Student: What is the starting design, and how does it sit?

Tutor: It is a 63-residue minibinder against a thioesterase-like superfamily protein from Micromonosporaceae. All structures and binding effects here are computed, not measured.

Student: So we have this target: MIIPGRFNGPPGSGNGGYSAGRIAAQLDGDAPVQVTLRTPPPLDRELVVVRDGDGIAVHDRDGGLVAEAAHVEPFDAVVPPVAYEVAAEASAAYPGFTDHPFPTCYVCGPARDDGLRIFPGALPDGRTAAPFVTPTGAGAETVWAALDCPGGWAVIGPGRPYVLGRMAAVVRAVPAAGSRCVVLGAAVATQGRRALVHSTLYGPDGELLGHARATWVALPPPPRG

And this starting binder: MKELMKKLNKKEREFVLYIYEWAKEAYKEHAEDDGITSKKEQKELENTYWKMSVHYGLTLLRQ

Here is the predicted structure of the unmutated complex.
């Protein structure tokens, strides 16, 4: 499999949720899939998918481990909805407009025009919310991508960069192109360097399209000057 | 990898090494949760911590 370069998170590596969704699609079965990212996902380079027990491992062409995926027990990571207009209002104050660790991210980067343009802003209760207009050609991997950054923005802040370490998702449906969706994120727990977050995607009629749980890993801030 | 480190300035090397130790601790906890205990598997995972530290360290410093 190859992750095309336009689906980056940081410059030069794959967006965590998009990459996880592409990897999850390689695993057969009906149970939810969990993907653990072991390295920043390589872009524009052949990745080798191999069986690893009842799951899969993904390797770079040099044999380096990139990711692992397995089925998990059903889970509930639903974040309650808000109205589209509420999400749009929150999104106007998105912190990533002025302070983003990866400003060209396919999902939430404001420094590009060809991404998903999901800009999660804070709600009064500490959840994040954003509108999401479904692009043409969306698949399950697009829903995984949409479910990624809203959870992360529940813990990312000034001088507090995080990256996706692990994600499990349930995709019930892929919205049609042009659908006006709402995506929400919430911090559930923080333990040491890891934060557990939840995220949920709702369609135009308030239908639950998917939800995810994820572990984000805090990185040290870069030194000043 | 060693050649890349030689091309980094002192500040870059120090931050990359700092992220390496940070990533090692954080992602070792993931590996322990997953039952990864063999010395061979742990050694393979150490290479992943190095790749993460270089990539994220340089990305964050260059912003």
């Amino acid at each position: 499999m190859i992750i095309p370069g336009r689906f980056n998170g940081p410059p030069g590596s794959g967006n965590g949720g998009y990459s996880a969704g592409r990897i999850a699609a390689q695993l057969d079965g009906d149970a939810p899939v969990q993907v653990t990212l072991r390295t920043p996902p390589p872009l524009d380079r052949e990745l080798v998918v191999v069986r690893d027990g009842d799951g899969i491992a993904v390797h770079d062409r040099d044999g380096g481990l990139v990711a692992e995926a397995a089925h998990v027990e059903p889970f509930d990571a639903v974040v309650p909805p808000v109205a589209y207009e509420v999400a749009a209002e929150a999104s106007a104050a998105y912190p990533g407009f002025t302070d983003h660790p990866f400003p060209t991210c396919y999902v939430c980067g404001p420094a590009r025009d060809d991404g998903l343009r999901i800009f999660p802003g804070a709600l009064p209760d500490g959840r994040t919310a954003a509108p999401f207009v479904t692009p043409t050609g969306a698949g399950a991997e697009t829903v995984w991508a949409a479910l990624d950054c809203p959870g992360g923005w529940a813990v990312i802040g000034p001088g507090r960069p995080y990256v996706l370490g692990r994600m499990a998702a349930v995709v019930r449906a892929v919205p049609a192109a042009g659908s006006r969706c709402v995506v929400l994120g919430a911090a559930v727990a923080t333990q040491g360097r890891r934060a557990l977050v939840h995220s949920t995607l709702y369609g135009p009629d308030g239908e639950l399209l998917g939800h995810a749980r994820a572990t984000w890993v805090a990185l040290p801030p870069p030194p000043r000057g | 990898m060693k050649e890349l480190m030689k091309k980094l300035n002192k500040k870059e090397r120090e931050f990359v090494l700092y992220i390496y130790e940070w990533a090692k601790e954080a992602y070792k906890e993931h590996a322990e949760d997953d039952g990864i205990t063999s010395k061979k598997e742990q050694k393979e995972l150490e290479n992943t911590y190095w790749k993460m530290s270089v990539h994220y360290g340089l990305t964050l410093l260059r912003q």

Tutor: Yes. The binder's second helix runs along target prolines 220 to 223 and reaches Arg38, Arg166, Arg193 and Arg194. Its third helix covers target Pro10, Pro40, Phe102 and Leu219.

Student: Binder Ala26 rests on target Arg193, and Thr59 on Pro11 and Phe102. Does changing Ala26 to Asp and Thr59 to Val compromise recognition?

Tutor: Yes, predicted recognition suffers. Asp26 hydrogen-bonds to Arg193's backbone and Val59 keeps its partners, but the binder shifts, losing contact with target Val217 and Thr39. Either change could be responsible.

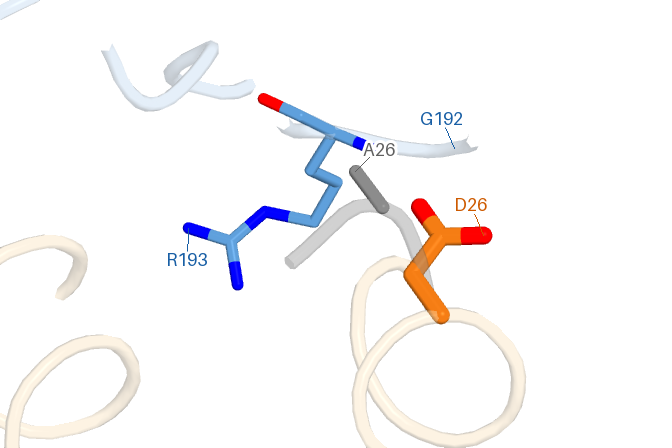
Ala26 to Asp near target Gly192 and Arg193, with the old side chain gray, the new orange and the target blue. In every panel, a dashed line is a polar contact in that particular model; only those that persist from model to model count as bonds in the text.

Student: Binder Asp34 pairs with target Arg38 and Arg166, while His55 touches Gly12 and Pro40 and hydrogen-bonds to Ser13. Is binding impaired by Asp34 to Lys with His55 to Lys?

Tutor: Yes, severely, in the prediction. No reliable pose emerges. Lys34 would put positive charge beside two arginines, though Lys55 may also contribute.

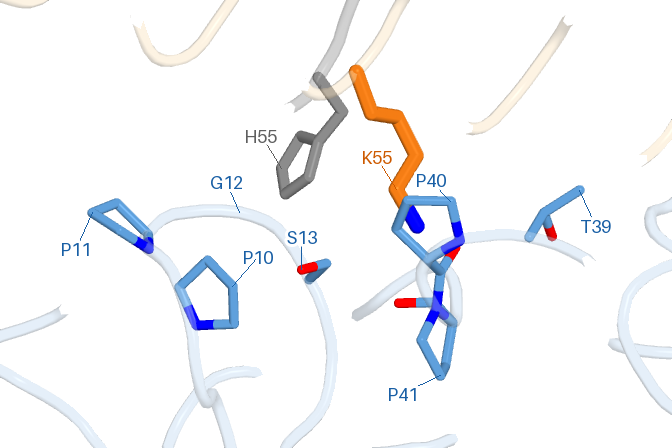
His55 to Lys, overlaid on the earlier pose near target Gly12, Ser13 and Pro40.

Student: Binder Phe15 lies along target Pro221 to Pro223. What follows from Phe15 to His, together with His55 to Lys beside Ser13?

Tutor: Predicted binding becomes much weaker, again without a trustworthy pose. Lys55 is common to both variants, which makes it suspect, but it is never tested alone.

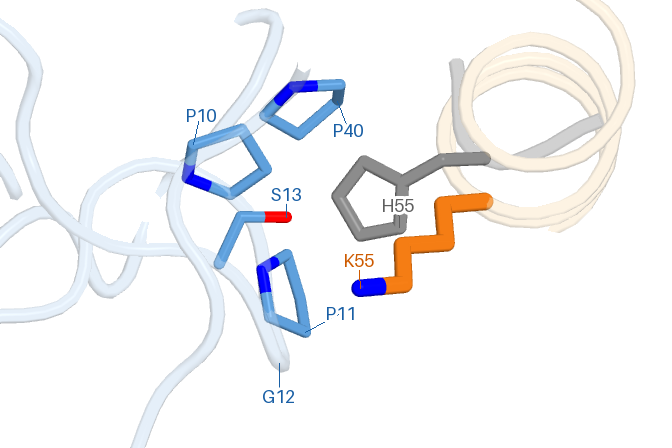
His55 to Lys near target Pro11, Ser13 and Pro40.

Student: Binder Lys11 grazes target Pro223 and Gly225, and Tyr56 nestles among Pro10, Pro40, Val163 and Leu219. Briefly: Lys11 to Glu, Tyr56 to Phe, and binding?

Tutor: Greatly impaired, by prediction, with placement uncertain. The lost hydroxyl or the reversed charge could matter; the original contacts don't say which.

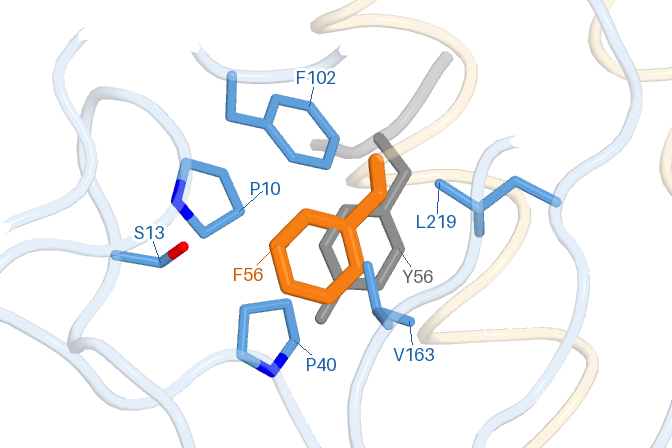
Tyr56 to Phe among target Pro10, Pro40, Val163 and Leu219.

Student: Binder Tyr18 leans on target Pro220, and Leu45 brushes Arg38 and Leu65. Does Tyr18 to Ala with Leu45 to Met sacrifice strength?

Tutor: Yes, a great deal of predicted strength. Met45 still only brushes Arg38, and Ala18 has no lasting contact. Aromatic rings stack well on proline, so removing one is the likelier cost.

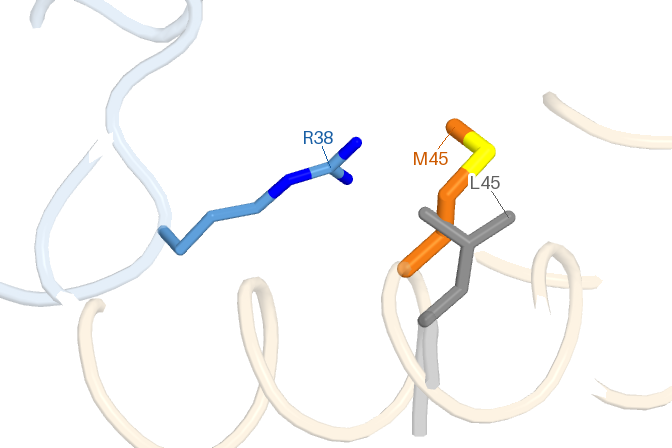
Leu45 to Met beside target Arg38.

Student: Binder His30 sits against target Gly165, Arg166, Arg194 and Thr215, while Ser53 has no regular partner. Any penalty from His30 to Glu and Ser53 to Phe?

Tutor: None; it's a large predicted bonus, and this becomes the running best. Glu30 forms salt bridges with Arg38, Arg166 and Arg194, although binder Asp34 gives up Arg38. Phe53 covers target Val217, Leu219 and Pro220. Complementing charge and burying nonpolar surface plausibly both help.

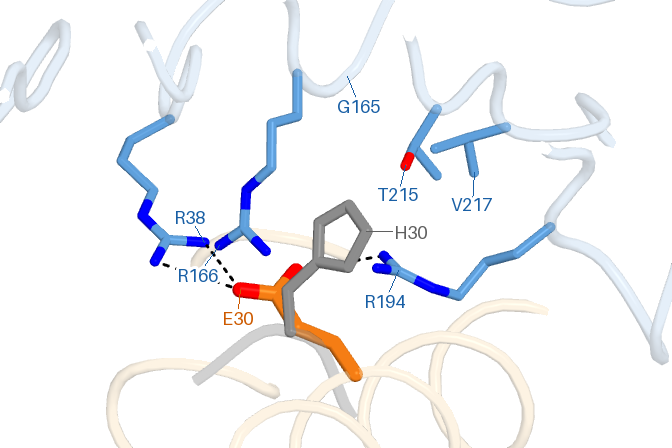
His30 to Glu among target Arg38, Arg166 and Arg194.

Student: Binder Glu29 now touches target Gly192 and bonds to the backbones of Arg193 and Arg194; Asp33 pairs with Arg194. Does Glu29 to Asp with Asp33 to Ser compromise recognition?

Tutor: No, predicted recognition is about the same, so the running best stays. Asp29 keeps the bond to Arg193's backbone, while Ser33 loses touch. The salt bridge from 33 seems dispensable, perhaps because Glu30 also engages Arg194.

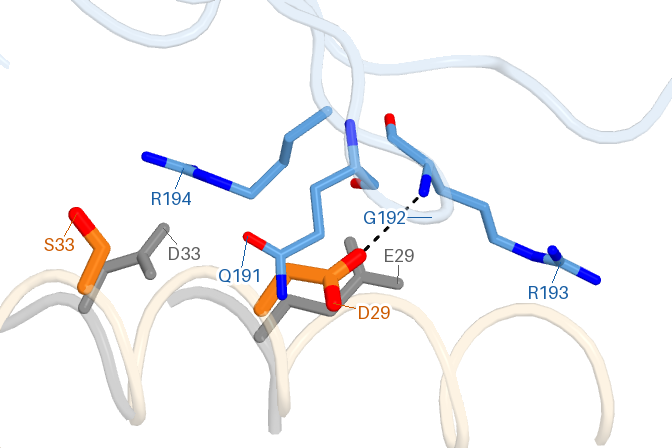
Glu29 to Asp and Asp33 to Ser near target Arg193 and Arg194.

Student: Binder Leu45 skims target Arg38, and Phe53 covers Val217, Leu219 and Pro220. Is binding impaired by Leu45 to Lys and Phe53 to Met?

Tutor: Yes, the prediction is weaker. Lys45 pairs with target Glu68 but brings like charge near Arg38. Met53 misses Pro220, and binder Glu30 loses Arg166. Repulsion and reduced packing are both plausible causes.

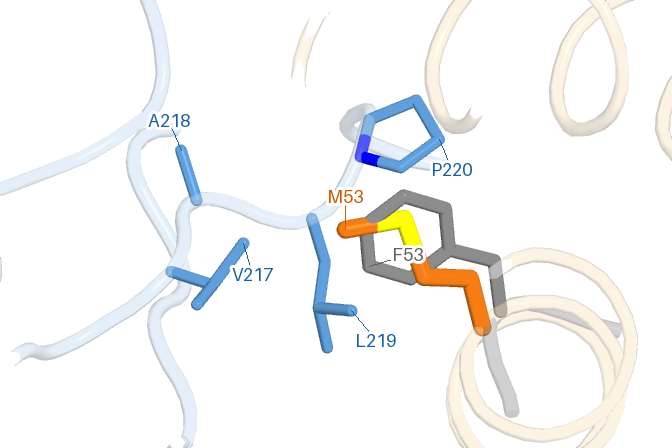
Phe53 to Met beside target Val217, Leu219 and Pro220.

Student: Binder Tyr18 meets target Pro220, and Ala26 meets Arg193. What consequence do Tyr18 to Phe and Ala26 to Ser have?

Tutor: Predicted binding becomes stronger, and both join the running best. Phe18 spans Pro220 and Pro221. Ser26 hardly reaches Arg193, which now forms a salt bridge with binder Glu29. Either the wider packing or that new pairing could explain it.

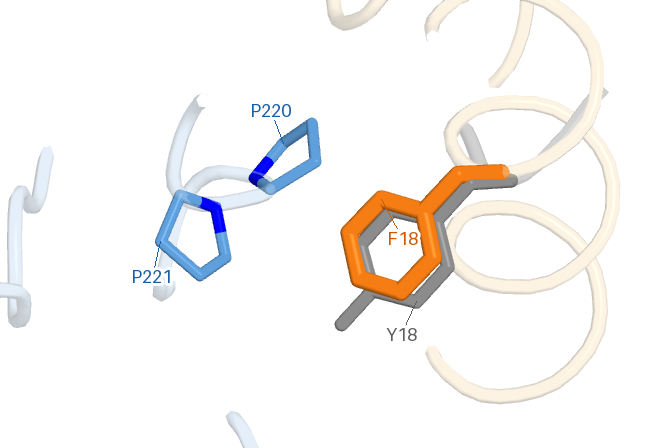
Tyr18 to Phe against target Pro220 and Pro221.

Student: Binder Phe15 now spans target Pro220 to Pro223, and Tyr56 remains among Pro10, Pro40, Val163 and Leu219. Briefly: Phe15 to Lys and Tyr56 to His?

Tutor: They sharply impair predicted binding. His56 keeps those neighbors, but Lys15 offers only a hydrogen bond to Pro221's backbone, and binder Leu60 and Leu61 leave Pro222. One polar bond probably cannot replace broad packing.

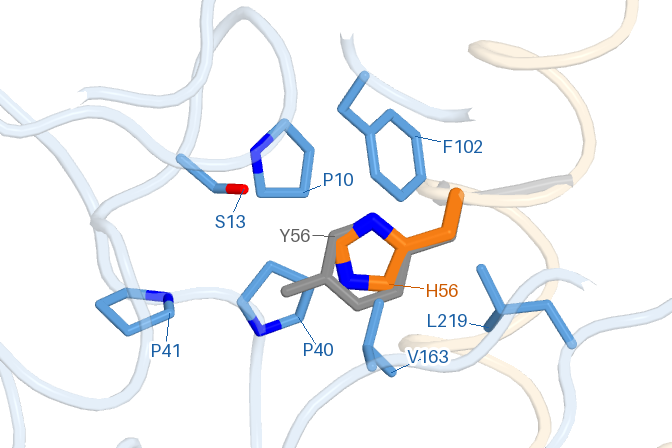
Tyr56 to His among target Pro10, Pro40, Val163 and Leu219.

Student: Binder Phe18 covers target Pro220 and Pro221, and Gln63 hydrogen-bonds to Pro101's backbone. Does Phe18 to Lys with Gln63 to Ile sacrifice strength?

Tutor: Yes, predicted strength falls. Neither new residue holds on to the target. Losing the ring and losing the amide's hydrogen bond may each cost something.

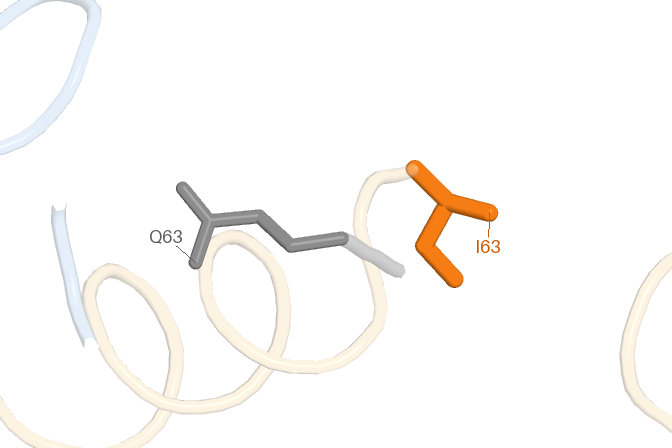
Gln63 to Ile, with no target residue close enough to draw.

Student: Binder Ile19 touches target Pro220, and Gln63 has that bond to Pro101. Any penalty from Ile19 to Phe and Gln63 to Glu?

Tutor: Yes, a large predicted penalty. Glu63 makes no stable contact; a charged carboxylate cannot donate to a backbone carbonyl. Phe19 still meets Pro220, but its bulk may disturb the fit, as binder Trp22 loses its packing against Ala218 and Glu29 its salt bridge.

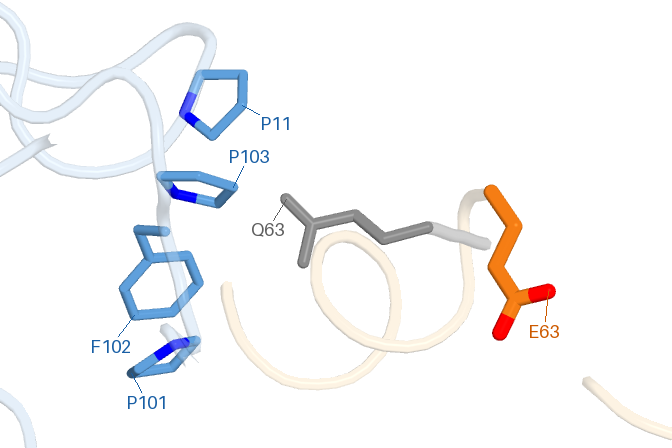
Gln63 to Glu near target Pro101, Phe102 and Pro103.

Student: Binder Phe15 covers four target prolines, and Thr59 rests on Pro11 and Phe102. Does Phe15 to Leu with Thr59 to Ser compromise recognition?

Tutor: Yes, predicted recognition is badly compromised. Leu15 reaches only Pro223, and Ser59 scarcely meets its partners. Both smaller side chains probably leave nonpolar surface uncovered.

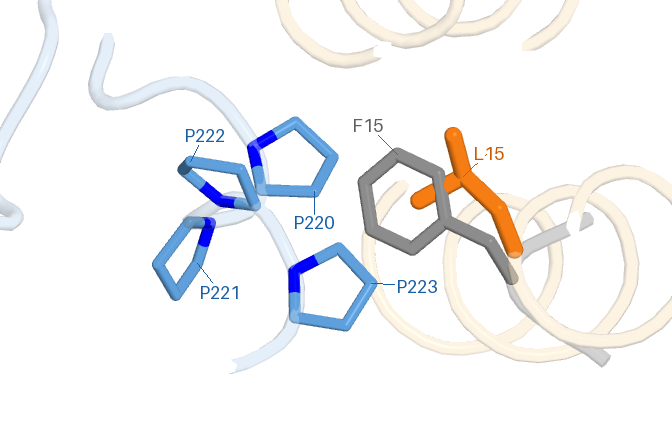
Phe15 to Leu beside target Pro220 to Pro223.

Student: Binder Phe18 lies on target Pro220 and Pro221, while Glu29 has its backbone bonds and the Arg193 salt bridge. Is binding impaired by Phe18 to Trp and Glu29 to Leu?

Tutor: Yes, it is predicted to weaken. Trp18 keeps both prolines, but Leu29 merely leans on Arg194. The lost polar bonds are the likelier cause.

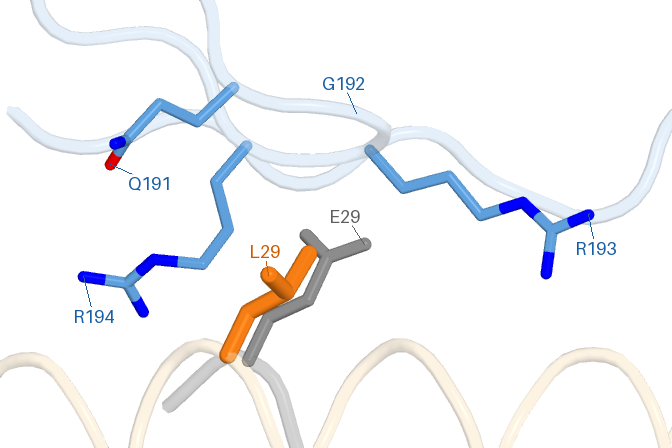
Glu29 to Leu near target Arg193 and Arg194.

Student: With binder Phe15 on the target's prolines and Glu29 bonded to Arg193 and Arg194, what follows from Phe15 to Ile and Glu29 to Tyr?

Tutor: Predicted binding becomes far weaker. Ile15 touches only Pro223. Tyr29 contacts Gln191, Gly192 and Arg194, with a backbone hydrogen bond, but cannot form a salt bridge. Both losses probably count.

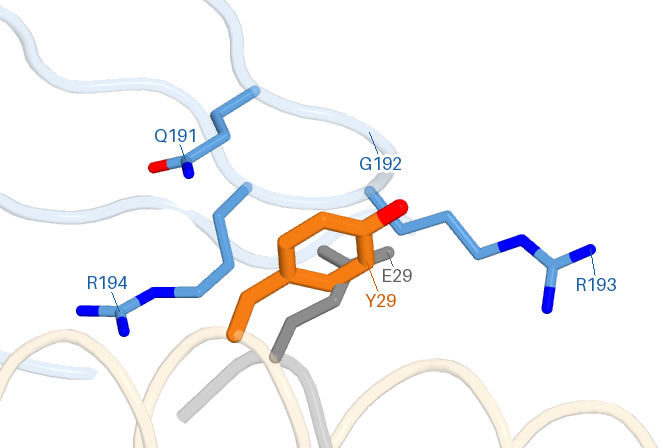
Glu29 to Tyr near target Gln191, Gly192 and Arg194.

Student: Which design is best overall?

Tutor: The one carrying Tyr18 to Phe, Ala26 to Ser, His30 to Glu and Ser53 to Phe. Its modelled interface is confident, and its predicted binding far exceeds the start's.

Its sequence is: MKELMKKLNKKEREFVLFIYEWAKESYKEEAEDDGITSKKEQKELENTYWKMFVHYGLTLLRQ

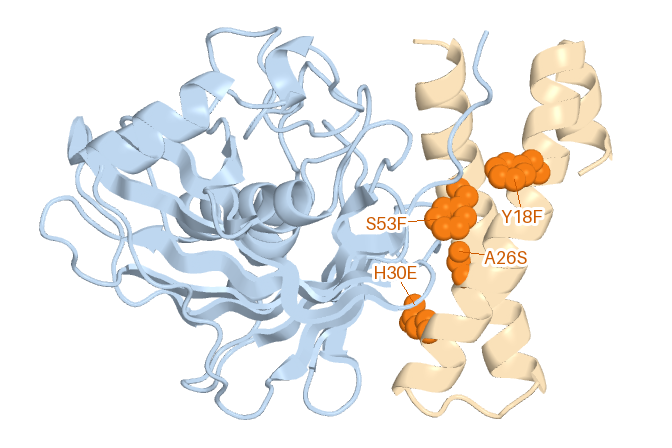
The final complex, with the target pale blue, the binder pale orange and the changed side chains as orange spheres.

Student: What does this target want from a binder?

Tutor: The predictions favor aromatic rings at binder positions 15, 18, 22 and 53, covering target Val217 to Pro223, and acids at 29, 30 and 34, facing the arginines. Position 33 seems more forgiving. They also favor keeping Ile19, His55, Tyr56, Thr59 and Leu60 for packing, and Gln63 as a hydrogen-bond donor.

They disfavor lysine near the target's arginines, nonacidic residues at 29, and giving up the ring at 15, 18 or 53. Since the changes come in pairs, each single-position preference remains an inference.